# Interface mutations in a nanobody modelled against Streptococcus Cmr5

Target, CRISPR type III-B/RAMP module-associated protein Cmr5: MKKEQTMDKNRINQLLPIAVEVIEKELTEPIPNEFRGYIASFGAAITMGSLPAAVAYYSAKSKNAKEDRTKLPVMILEVLQKENTTITATTLFEYVTAFKNDNESFAIKEDVLHAAIAIKLGLNLFEIESKDEKVKEDEKNGG

Starting nanobody: QVQLQESGGGLVQPGGSLRLSCAASGTIISEESLGWYRQAPGKERELVASILYGDKIKYAESVEGRFTISRDNVKNTLYLQMNSLKPEDTAMYYCRDIVWESWGQGTQVTVSS

The site comprised target helix residues K9 to E24, together with L121, N124, L125 and loop residue F126. The nanobody's CDR1 hydrogen-bonded to target N13, CDR2 covered the hydrophobic patch of target L16, P17, V20 and L125, and CDR3 lay against target K9, I12 and L121. Residues are numbered sequentially along each chain, without an antibody numbering scheme. All structures and binding outcomes were computed, and none was tested experimentally.

Every mutation was made in the binder, on the current lead, which was initially the starting nanobody.

## 1. R96T+E101I

With R96T+E101I, predicted affinity fell sharply. In CDR3, R96 had grazed target N124 and E101 had rested on target L121, but neither replacement kept a steady contact. New salt bridges to target K9 from binder E32 and D97 apparently did not compensate.

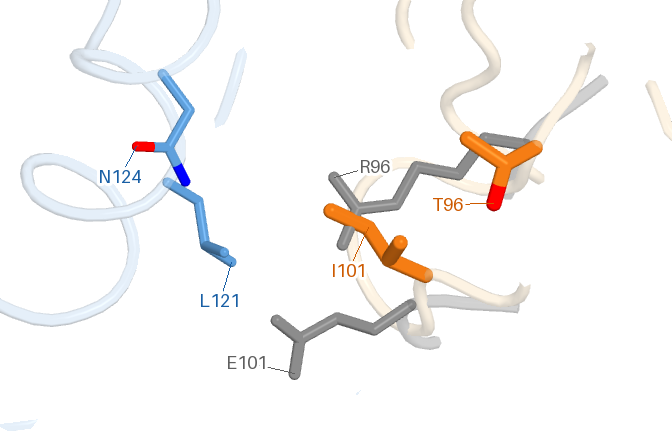
R96T+E101I beside target L121 and N124, with old side chains gray, new ones orange and target residues blue. These views use one predicted model apiece and draw its polar contacts as dashes; the text follows the consensus of the predictions, so the two can differ.

## 2. L52I+K58T

The modelled L52I+K58T mutant appeared to be a much weaker binder. In CDR2, L52 had covered the hydrophobic patch and K58 had lain against target L125 and F126. β-Branched replacements may fit these surfaces poorly, although no reliable pose emerged to show this.

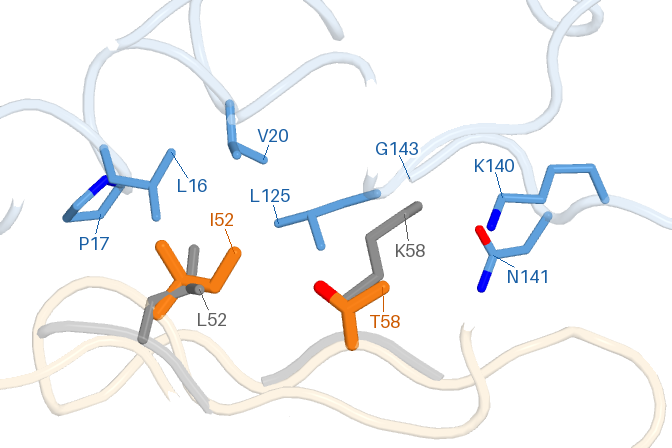
L52I+K58T superimposed on the earlier pose, near target L16, P17, V20 and L125.

## 3. K58E+V99Q

Our model suggested that K58E+V99Q severely hindered recognition. The mutations reversed a charge beside target L125 and F126 and made polar a CDR3 side chain that had nestled against target K9, I12 and N13. The mutant could not be placed with confidence, so the cause remained uncertain.

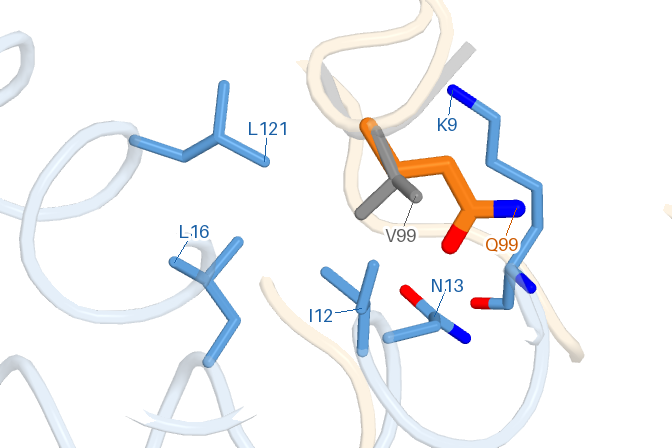
V99Q superimposed on the earlier pose, near target K9, I12 and N13.

## 4. E31L+S33K

Compared with the current lead, E31L+S33K was predicted to bind far worse. Both original CDR1 residues had hydrogen-bonded to target N13. The mutant docked differently, with L31 making no stable contact and K33 only brushing target L125, which suggested that the N13 bonds helped orient the binder.

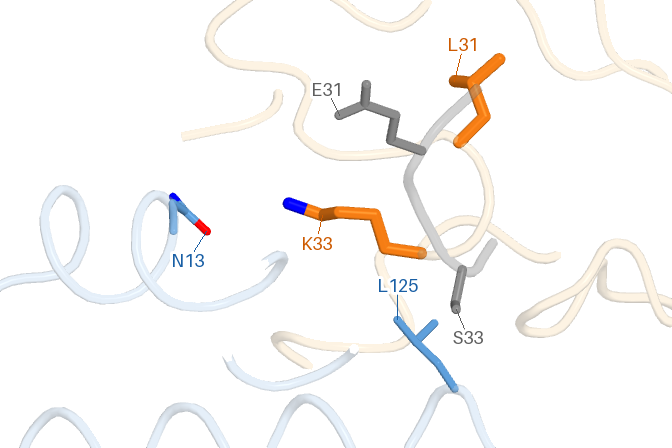
E31L+S33K with target N13 and L125, the old binder superimposed on the new pose.

## 5. S50I+L52F

With S50I+L52F, predicted affinity held roughly steady. In CDR2, I50 packed against target L125, which serine had scarcely reached, and F52 covered the same patch as leucine. Binder E32 gained a hydrogen bond to target N13 while S33 lost one, and binder Y53 and K56 lost some packing. Gains and losses may have cancelled, and the mutations were not kept.

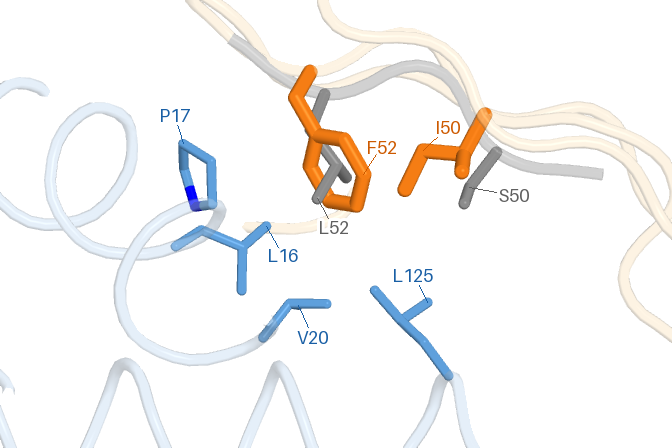
S50I+L52F against target L16, P17, V20 and L125.

## 6. S33L+S50K

In the model, S33L+S50K seemed a far weaker binder and had no dependable pose. Leucine could not supply the side-chain hydrogen bond from S33 to target N13, and lysine introduced a charge near hydrophobic target L125. Either could have been responsible.

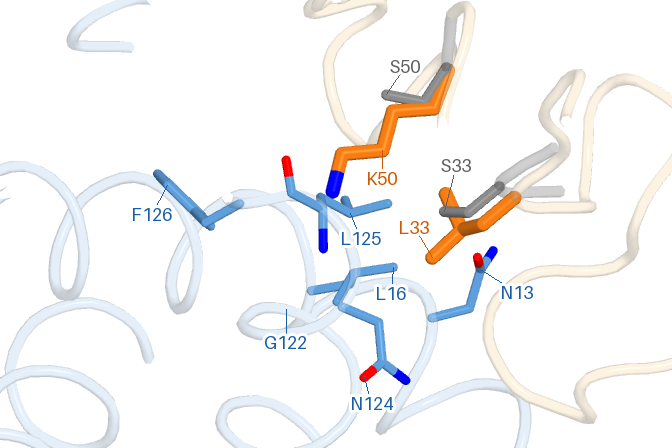
S33L+S50K superimposed on the earlier pose, near target N13, L16 and L125.

## 7. L52R+Y53R

Our model indicated that L52R+Y53R greatly impaired recognition, and it settled on no pose. L52 had occupied the hydrophobic patch, and its CDR2 neighbour Y53 had lain across target N13, Q14 and P17. Adjacent arginines were probably costly to bury on this uncharged surface.

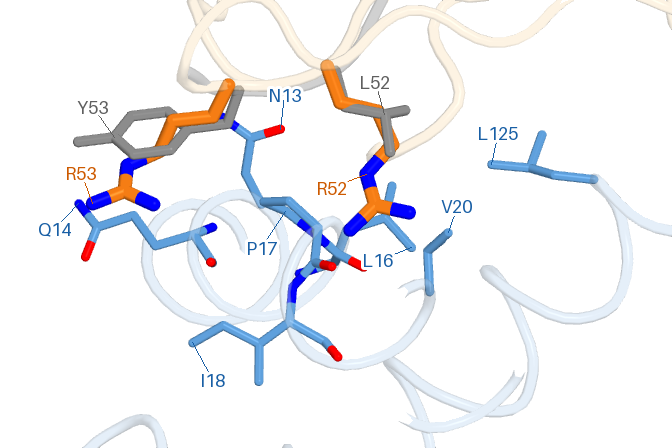
L52R+Y53R superimposed on the earlier pose, near target N13, Q14, L16, P17 and V20.

## 8. E32L+L52R

Against the current lead, the computed binding of E32L+L52R was much poorer. In a different pose, R52 packed against target L125 and hydrogen-bonded to its backbone, but left target L16, P17 and V20. CDR1 position 32 lost its faint contact with target N13. Arginine again seemed ill-suited to the patch.

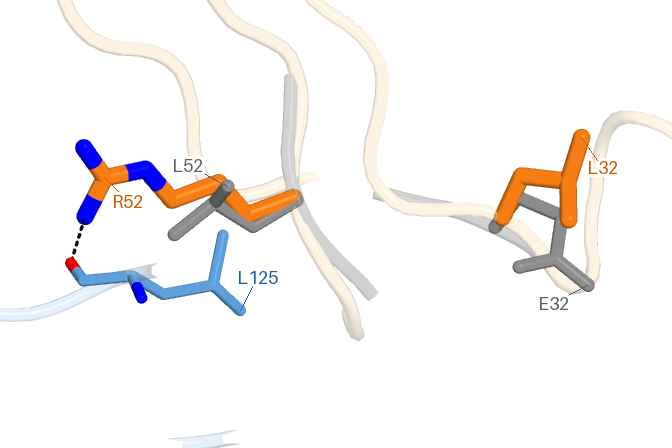
E32L+L52R with target L125, the old binder superimposed on the new pose.

## 9. K56Y+W100E

With K56Y+W100E, predicted affinity rose. In CDR2, Y56 kept the lysine's packing on target P17 and V20, reached target E21, and replaced the salt bridge to target E24 with a hydrogen bond. In CDR3, E100 lay against target K9 as tryptophan had, but added a salt bridge.

As the pose shifted, binder K58 paired with target E24, binder Y37 bonded to the target N124 backbone, and binder S50 met target L125. Binder L52 left target V20, and binder V99 lost its backbone bond to target K9. Better charge pairing plausibly contributed, although neither mutation was tested alone. This mutant became the current lead.

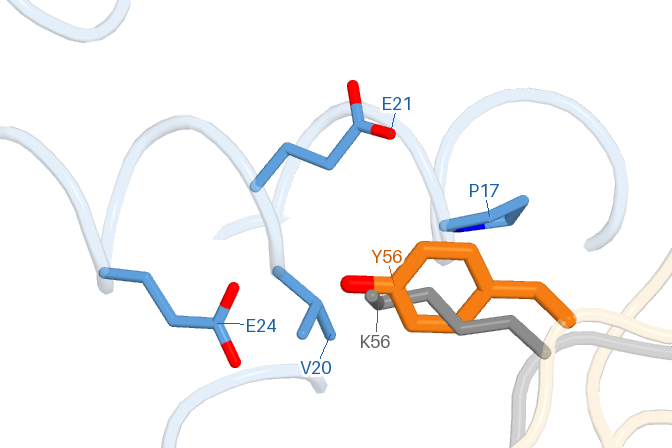
K56Y beside target P17, V20, E21 and E24.

## 10. L52F+Y56F

The modelled L52F+Y56F mutant appeared to bind much more weakly. F52 reached target V20, but F56, lacking the hydroxyl, lost the bond to target E24 and the contact with target E21. The pose shifted, detaching binder Y37 from target N124 and binder S50 from target L125. Since F52 was tolerated in mutant 5, the combination may have been at fault.

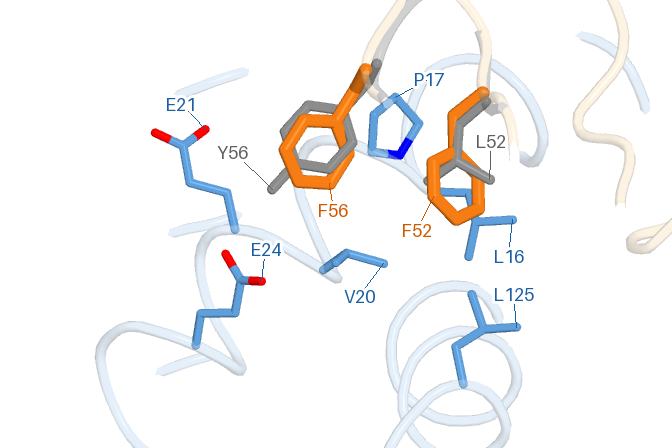
L52F+Y56F near target L16, P17, V20, E21, E24 and L125.

## 11. R96G+V99Y

Our model suggested that R96G+V99Y strongly hindered recognition. G96 lost the arginine's light contact with target N124. Y99 still packed against target I12 and L121, reached target K9 and bonded to the target N13 backbone. However, binder E101 replaced E100 in pairing with target K9, and the binder Y37 bond was lost. The bulky ring or flexible glycine may have displaced CDR3.

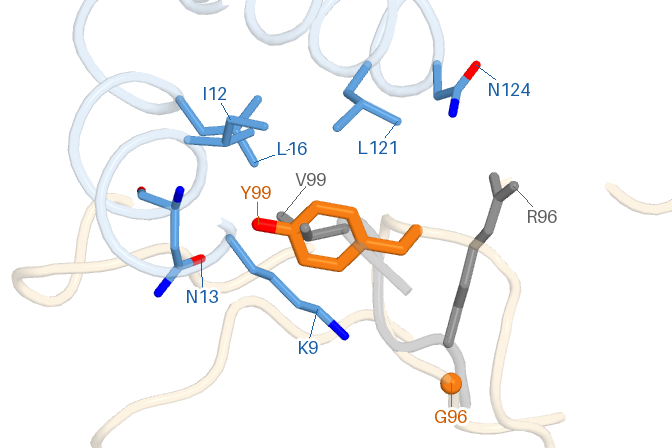
R96G+V99Y near target K9, I12, N13, L121 and N124.

## 12. S33T+Y53D

Relative to the current lead, S33T+Y53D was predicted to bind worse. T33 preserved the hydrogen bonding to target N13 and added packing on target L16, which binder I98 left. D53 retained target P17 but lost target N13 and Q14, making removal of the aromatic ring the likelier cause.

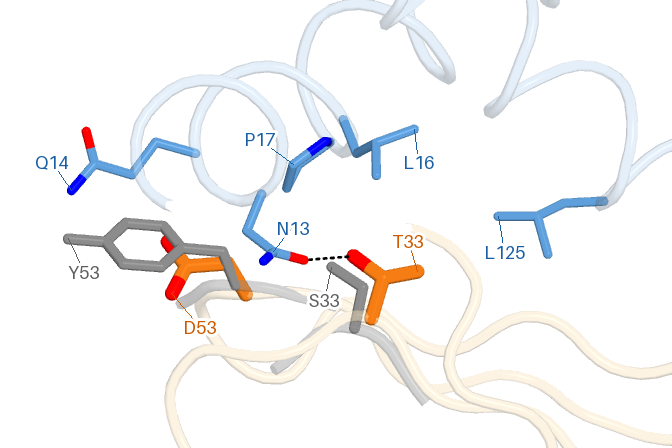
S33T+Y53D near target N13, Q14, L16 and P17.

## 13. S50N+I98P

With S50N+I98P, predicted affinity dropped steeply. N50 still touched target L125. In CDR3, I98 had packed against target L16 and L125, whereas P98 only skimmed target L16 and L121. Proline probably cost hydrophobic contact and may have distorted the loop.

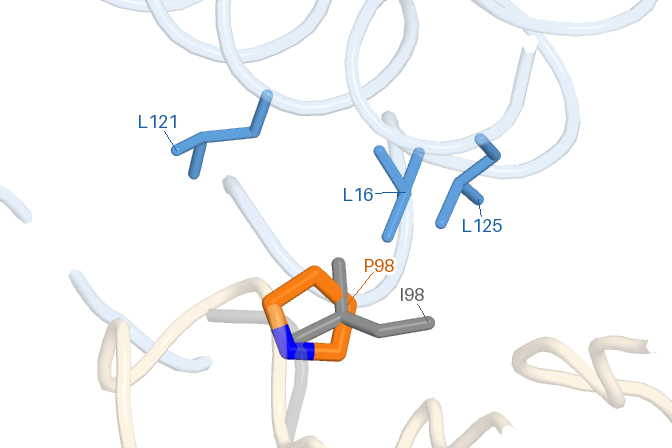
I98P near target L16, L121 and L125.

## 14. S50R+Y53H

Modelled in the complex, S50R+Y53H seemed a weaker binder. R50 made only glancing contact with target V20 and L125, and the smaller ring of H53 kept target N13 and Q14 but lost P17. The shifted pose broke the binder Y37 bond and brought binder E44 near target D132, a potentially repulsive pairing.

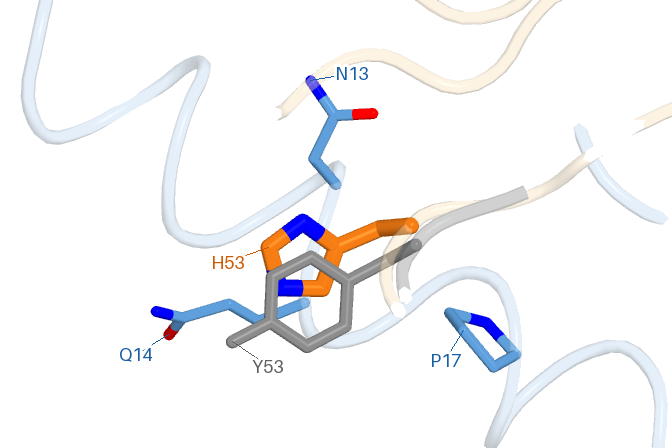
Y53H near target N13, Q14 and P17, the old binder superimposed on the new pose.

## 15. I28D+S33N

Our model suggested that I28D+S33N enhanced recognition. In CDR1, N33 hydrogen-bonded to both the backbone and side chain of target N13 and added packing on target L16, consistent with an amide's ability to donate and accept hydrogen bonds. Binder L52 regained target V20, while binder Y56 left target E21. Position 28 made no steady contact before or after, so N33 was the likelier contributor, although it was not isolated. This mutant became the current lead.

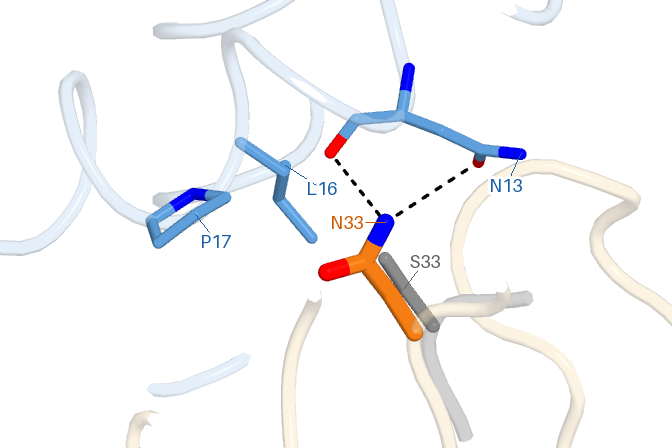
S33N beside target N13, L16 and P17.

## 16. E32S+Y56N

The predicted binding of E32S+Y56N was about equal to that of the current lead, which was retained. S32 gave up the salt bridge to target K9, and N56 lost the contacts with target P17, V20 and E24. Binder K58 also left target L125 and F126, while binder V99 gained target L16. The contacts did not explain why these losses were tolerated.

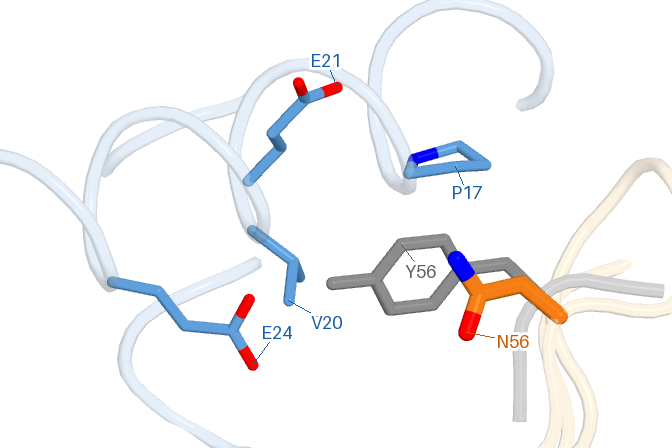
Y56N near target P17, V20, E21 and E24.

## Final design and target preferences

The best design was mutant 15, carrying I28D+S33N+K56Y+W100E. Its interface was modelled with confidence, and it was predicted to bind far better than the starting nanobody.

Final nanobody: QVQLQESGGGLVQPGGSLRLSCAASGTDISEENLGWYRQAPGKERELVASILYGDYIKYAESVEGRFTISRDNVKNTLYLQMNSLKPEDTAMYYCRDIVEESWGQGTQVTVSS

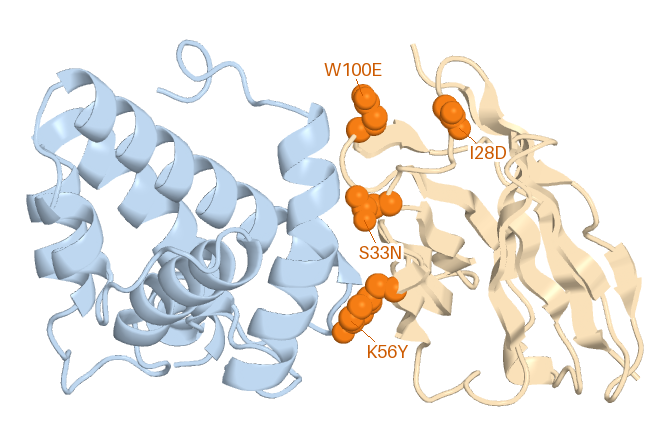
The final complex, with the target pale blue, the binder pale orange and side chains that differ from the start as orange spheres.

Because mutations came in pairs, preferences at single positions remained inferences. The predictions favored hydrophobic coverage of target L16, P17, V20, L121 and L125, supplied by binder L47, L52, I98 and V99, with Y53 across target N13, Q14 and P17. They also favored a compact hydrogen-bonding residue at binder position 33, with asparagine faring best opposite target N13.

At the edges, the favored design matched charges, pairing binder E100 with target K9 and binder K58 with target E24. Binder Y56 and E32 made complementary contacts but could be replaced together at little predicted cost.

The predictions argued against long cationic side chains at binder positions 33, 50 and 52, leucine at 33, proline at 98, and glutamine or tyrosine at 99. Every mutant that replaced binder Y53, K58 or R96 also fared worse, so the predictions favored keeping them.